User: What surface does this nanobody cover on its target, an AlpA family transcriptional regulator from Acinetobacter?

Target: MRKLRLTKKEVCYMLSIKADKLRKLIIEDETFPRPIKDGQNRQSPVYFDLNAIEAWWQSRLENSLNNYV

Starting nanobody: QVQLVESGGGLVQPGGSLRLSCAASGFTLSEHVIIWVRQAPGKGPEWIAYIIGLISITRDDSTKGRFTISRDNAKNTLYLQMTSLKPEDTALYYCARVDASTAEIEYRGPGTQVTVSS

Folding the sequences together gives this model.
């Protein structure tokens, strides 16, 4: 069964990146999907929507191919 | 040195099937994001399929479930199984290693031609 939400570790695994790169994407890339808190507490878990991550990466791939010579 | 070499293309009638191979050398294929791209004459490149981690993704809007991507880690080889081929699938098919964060092409193969014609 396909997960709908990903932890930070799962996003890193899926994108083949390290935690520092993910942190930079969250902070520096306005197009990267925003983390979702499952609650309003500071300690609430943070997740990412799987479909949003896939759509974001596919959009970058589209842009890369459009610029590829 | 990093190298990607495609094979398995050719001339096939509409409705036919082909299996493309992308043999990688100089790096471990499963540690990188590798994609299948096709480019028809007069058109820009179109991604077809890729594997990220253990998840296989195919481009549903253009392939309509007719293509399947797979990977054989022991042979360091990526495959594209194509079925129910149509004339609009005619293109040069190549595999490419992309940067996981930017999705920019780092390396690609020379490609294998697929021609679907009566």
């Amino acid at each position: 069964m396909r997960k709908l939400r990903l932890t930070k570790k799962e996003v890193c695994y899926m994108l083949s990146i390290k935690a520092d790169k993910l942190r930079k994407l969250i902070i520096e890339d306005e197009t990267f999907p925003r983390p979702i808190k499952d609650g309003q507490n500071r300690q609430s878990p943070v997740y990412f929507d799987l479909n949003a991550i896939e759509a974001w990466w596919q959009s970058r791939l589209e842009n890369s191919l459009n610029n590829y010579v | 040195q990093v190298q990607l070499v495609e094979s398995g293309g050719g001339l096939v009638q509409p409705g036919g099937s082909l299996r493309l191979s992308c043999a990688a050398s100089g790096f471990t294929l499963s540690e990188h994001v590798i994609i299948w791209v096709r480019q028809a004459p007069g058109k820009g490149p179109e991604w077809i399929a890729y594997i990220i981690g253990l998840i296989s993704i195919t481009r549903d809007d253009s392939t309509k479930g007719r293509f399947t991507i797979s990977r054989d880690n022991a042979k360091n080889t990526l495959y594209l199984q194509m079925t129910s081929l149509k004339p609009e699938d005619t293109a040069l098919y190549y595999c490419a290693r992309v940067d996981a964060s930017t999705a920019e092409i780092e390396y690609r193969g020379p490609g294998t031609q697929v021609t679907v014609s009566s």

Reply: It covers a mostly helical face, including target W57, Q58, L61, E62 and L65, along with a patch from Y13 to L15 and the loop residue Y68. All structures and binding effects here are computed estimates that no experiment has checked. Numbering runs sequentially along each chain, with no antibody scheme.

User: What does E31S do in the binder's CDR1?

Reply: It is predicted to be tolerated, with no real change. The glutamate only grazes target S16, and serine makes no lasting contact, suggesting that this position contributes little. The starting design stays.

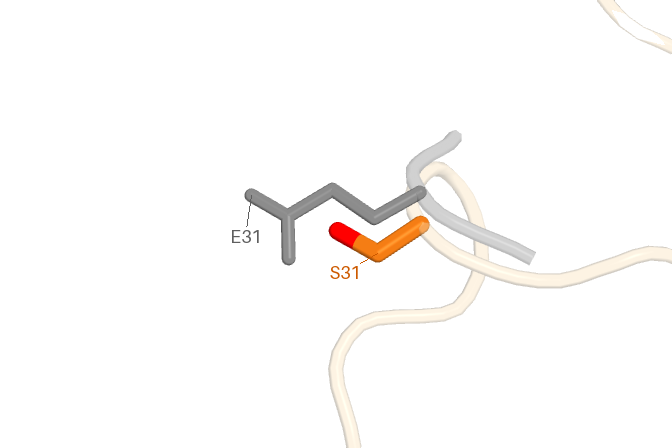
E31S, with the old side chain gray and the new one orange; target residues, blue in close-ups, are too distant to appear here. Throughout, dashed lines are the polar contacts of just the one model drawn; a bond that most other predictions lack is treated as absent in the text.

User: And Y50L, in CDR2?

Reply: This variant is a poorer predicted binder and is set aside. The tyrosine lies against target W57, Q58 and L61 and hydrogen-bonds to Q58. The leucine variant cannot be placed reliably on the target, so the structural cause is uncertain.

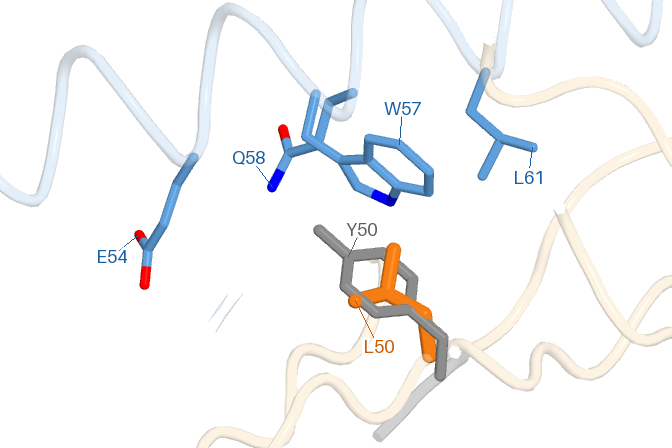
Y50L beside target E54, W57, Q58 and L61.

User: How does I57R fare in the same loop?

Reply: It is expected to be a stronger binder and becomes the best design so far. Isoleucine hardly reaches target E54 and Q58, whereas arginine rests against E54 and forms a salt bridge. Binder Y50 also gains a hydrogen bond to E54, and binder I55 meets target L50. These additions probably outweigh having the positive target R2 close by.

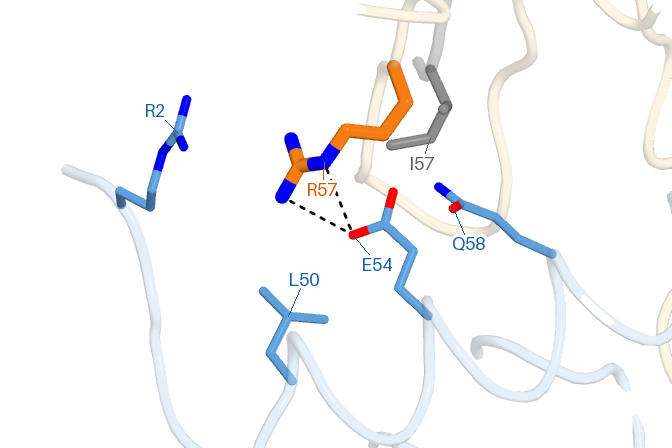
I57R with target R2, L50, E54 and Q58.

User: With that arginine in place, what about Y50F?

Reply: That is a predicted loss. Phenylalanine contacts target W57 and L61 but lacks the hydroxyl that hydrogen-bonds to target E54 and Q58. A ring alone seems insufficient for this partly polar site.

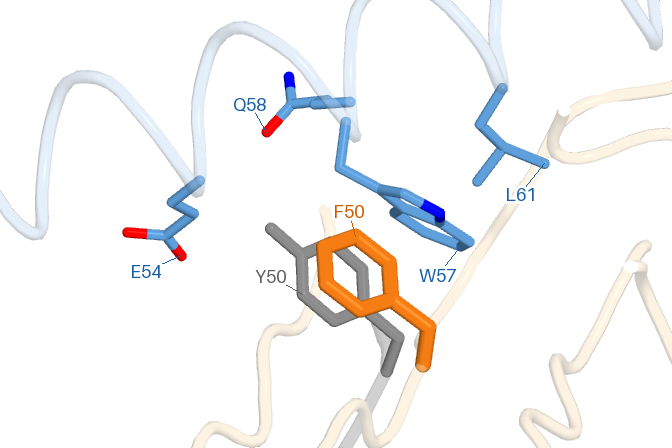
Y50F near target E54, W57, Q58 and L61.

User: What happens with A100P, in CDR3?

Reply: Predicted binding is about the same, so alanine stays. Proline preserves both the contact with target L15 and the backbone hydrogen bond to target W57. It also reaches target S16, to no apparent benefit.

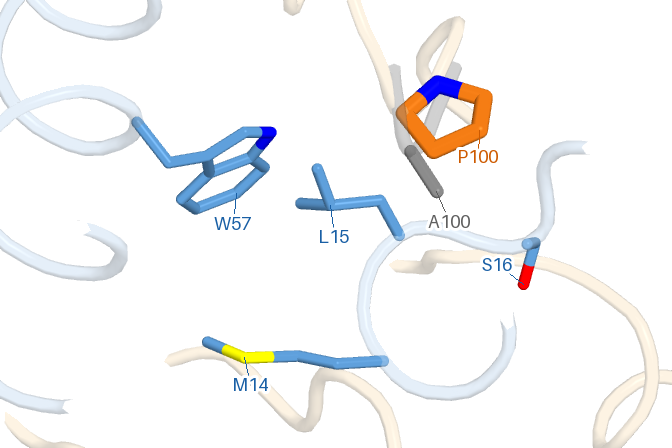
A100P alongside target M14, L15, S16 and W57.

User: And Y50L, now that the binder carries R57?

Reply: It is predicted to be severely damaging. Leucine retains only the contact with target W57, giving up the packing and hydrogen bonds at target E54 and Q58. Since it fares worse than phenylalanine, the aromatic ring probably matters as well as the hydroxyl.

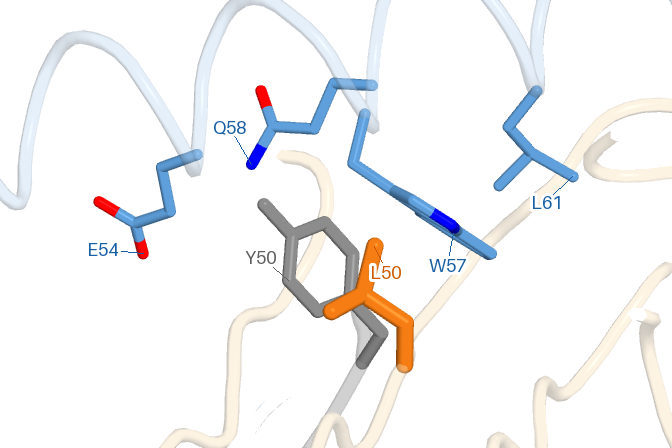
Y50L among target E54, W57, Q58 and L61.

User: What about Y50I?

Reply: This is a far poorer predicted binder, so tyrosine remains. Isoleucine touches target W57, Q58 and L61, but its hydrocarbon side chain cannot replace the hydrogen bonds. As with the preceding phenylalanine and leucine variants, binder V37 also loses contact with target L65.

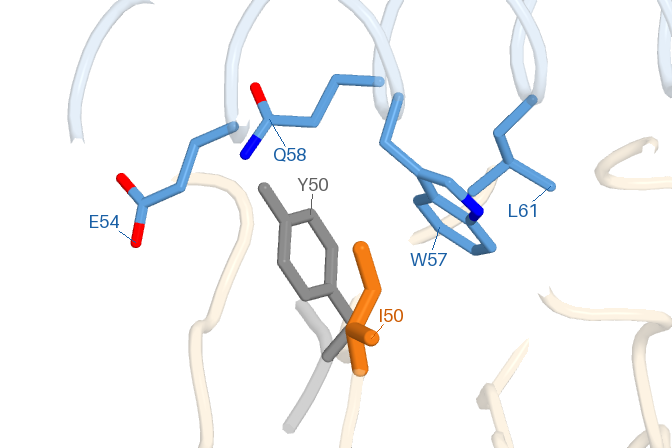
Y50I with target E54, W57, Q58 and L61.

User: How does R57K compare?

Reply: It is expected to be a weaker binder, and arginine is kept. Lysine still sits near the like charge of target R2, yet loses the packing and salt bridge with target E54. Positive charge alone appears inadequate, perhaps because reaching E54 takes arginine's longer side chain and broad tip.

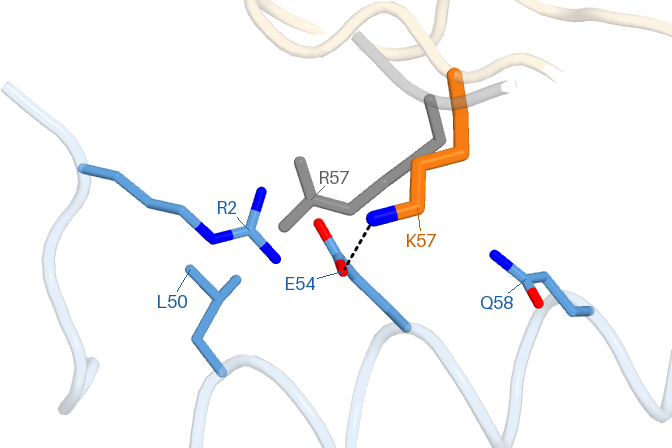
R57K beside target R2, L50, E54 and Q58.

User: What does A100V do?

Reply: The swap is predicted to be neutral and is not adopted. Valine keeps target L15 and adds target I17, but the backbone hydrogen bond to target W57 disappears. Contacts shift elsewhere too, with binder P45 replacing binder R108 against target Y68, so gains and losses may cancel.

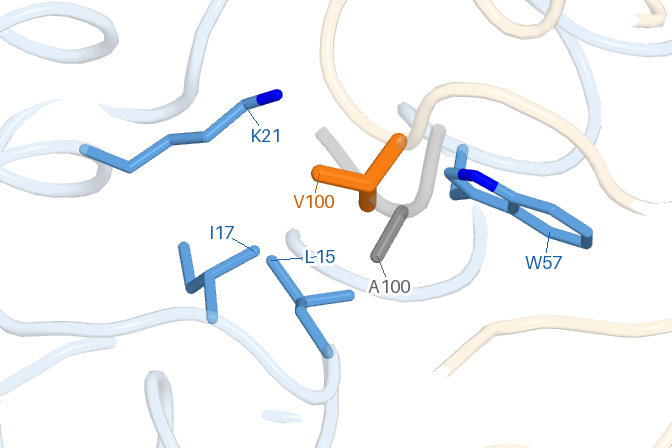
A100V, with the old binder overlaid on the new pose, near target L15, I17, K21 and W57.

User: And I52V, in CDR2?

Reply: It brings a predicted loss. Valine keeps isoleucine's contacts with target M14 and W57 and adds L15. However, binder I35 leaves target L61, binder I55 leaves target L50, and binder Y50 loses its hydrogen bond to target E54. The smaller side chain may make its neighbours settle less favorably.

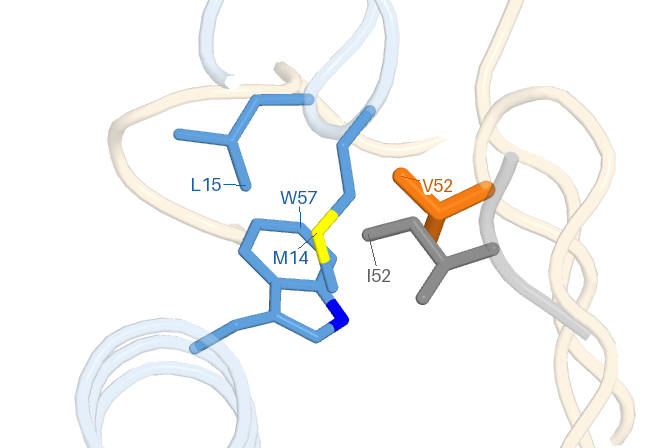
I52V against target M14, L15 and W57.

User: What comes of E104D, in CDR3?

Reply: Expected binding hardly moves, and glutamate stays. Either acid only brushes target S64, so shortening the side chain has little to disturb.

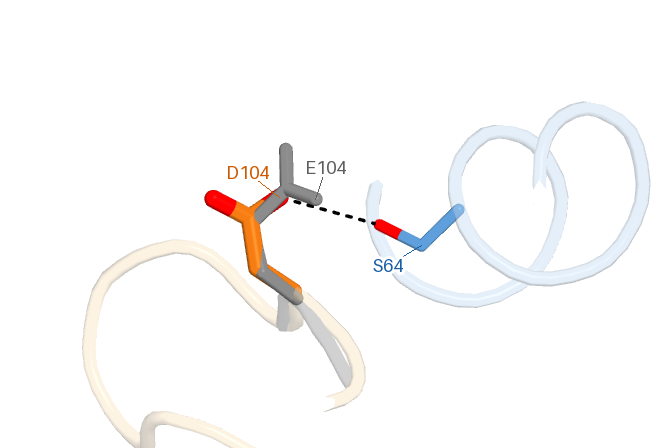
E104D next to target S64.

User: How about I52L?

Reply: This is a better predicted binder, making I57R+I52L the best design so far. Leucine holds target M14 and W57 and adds L15, although binder V37 loses target L65. Valine also reaches L15, so that contact alone cannot explain the gain. More likely, leucine fits this hydrophobic patch while sparing the neighbouring interactions that valine disrupts.

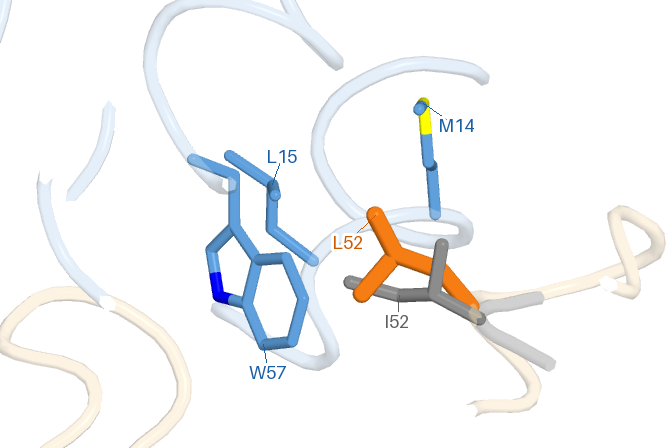
I52L against target M14, L15 and W57.

User: What is the effect of I105V, in CDR3?

Reply: It is predicted to be damaging, so isoleucine is retained. Both side chains lie against target Y68, and binder A103 even gains contact with target W57. The contacts do not explain this loss.

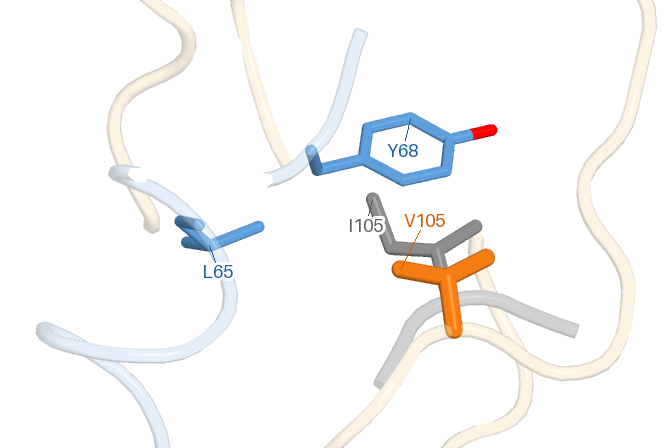
I105V with target L65 and Y68.

User: And A100G?

Reply: That swap is predicted to be advantageous and joins the best design so far. Glycine gives up alanine's contact with target L15 but keeps the backbone hydrogen bond to target W57. Meanwhile, binder S101 gains target K21, and binder A103 meets W57. Since proline and valine change little here, the benefit may come from glycine's backbone freedom letting the loop settle.

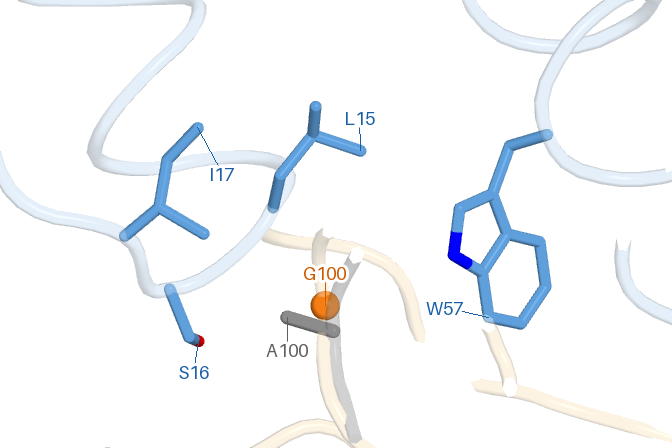
A100G near target L15, S16, I17 and W57.

User: Next door, what does S101T do?

Reply: It is predicted to be tolerated, without advantage, so serine stays. Threonine keeps the contacts with target K21 and L25, adds target I17 and makes a backbone hydrogen bond to target R60. Extra contacts need not mean stronger predicted binding.

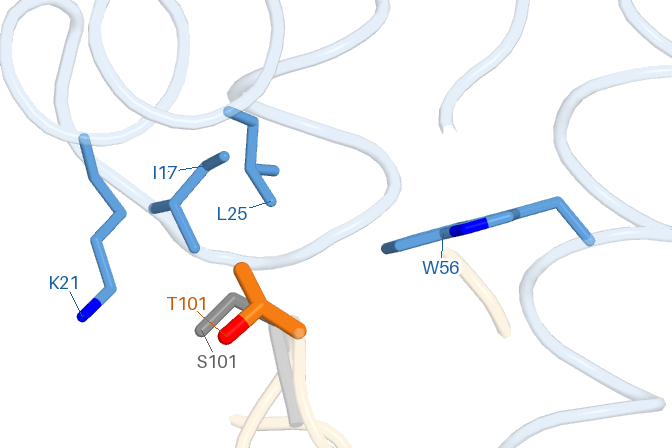
S101T among target I17, K21, L25 and W56.

User: How does E104Q fare?

Reply: The prediction is essentially unchanged, and the swap is left out. Glutamine skims target S64 just as glutamate does, suggesting that the charge here matters little.

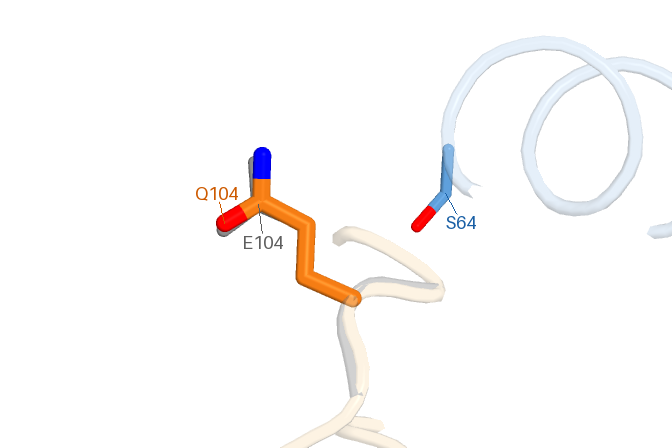
E104Q beside target S64.

User: What about S101G?

Reply: It is a comparable predicted binder, so serine again remains. Its packing against target K21 and L25 fades to glancing contact with glycine. Together with the threonine variant, this implies that the side chain contributes little.

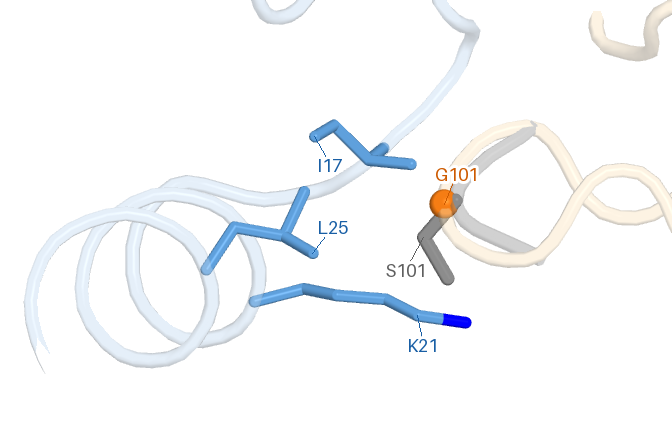
S101G with target I17, K21 and L25.

User: What happens with G53I, in CDR2?

Reply: This variant is expected to be a weaker binder and is dropped. The backbone hydrogen bond with target M14 survives, and isoleucine adds packing against target Y13, M14 and S16, but binder I35 loses target L61. A branched residue may strain a loop shape that suits glycine.

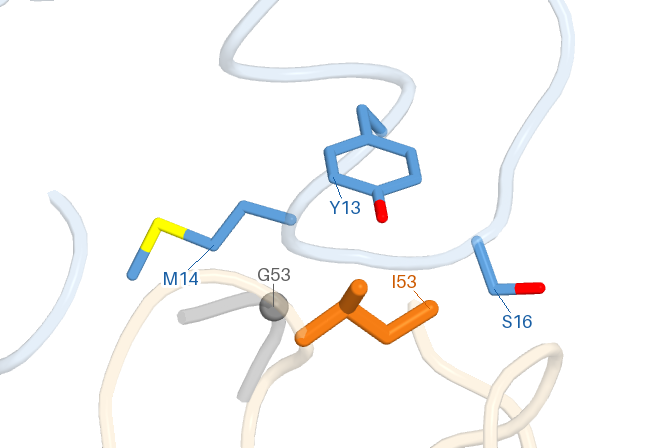
G53I alongside target Y13, M14 and S16.

User: And I55V?

Reply: There is no clear predicted gain or loss, so isoleucine stays. Valine lets go of target M14 while holding target L50, which suggests that this position's contact with M14 is dispensable.

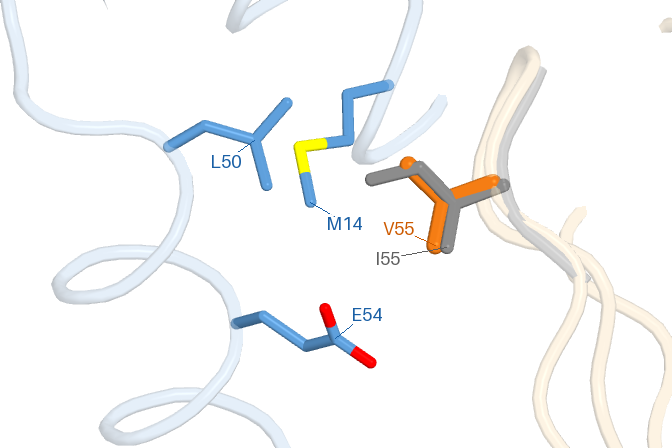
I55V near target M14, L50 and E54.

User: Which design is best overall?

Reply: The one carrying I52L+I57R+A100G. It is a far better predicted binder than the start, and its interface is modelled with confidence.

Final sequence: QVQLVESGGGLVQPGGSLRLSCAASGFTLSEHVIIWVRQAPGKGPEWIAYILGLISRTRDDSTKGRFTISRDNAKNTLYLQMTSLKPEDTALYYCARVDGSTAEIEYRGPGTQVTVSS

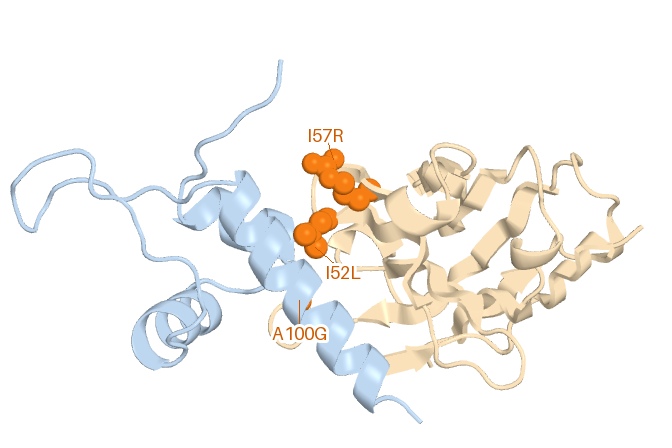
The whole final complex, with the target pale blue, the binder pale orange and the swaps I52L+I57R+A100G as orange spheres.

User: So what does this target want from a binder?

Reply: The predictions favor hydrophobic packing around target M14, L15 and W57, bordered by polar partners for target E54, Q58 and E62. In the binder's CDR2, that means leucine at 52 for the hydrophobic patch, tyrosine at 50 for both its ring and its hydroxyl, and arginine at 57 for the salt bridge to target E54. They also favor glycine at binder positions 53 and 100, where the backbone makes the hydrogen bonds, and isoleucine at 105 against target Y68.

Binder I35, P45, W47 and A103 cover the helix around target L61 and L65, and binder R59 pairs with target E62, though no variant tests these positions. Binder positions 31, 55, 101 and 104 accept the swaps tried with little predicted effect.

The changes to avoid in the binder, by these predictions, are removing the hydroxyl or ring at 50, using lysine at 57, shrinking 52 or 105 to valine, and putting a bulky residue such as isoleucine at 53.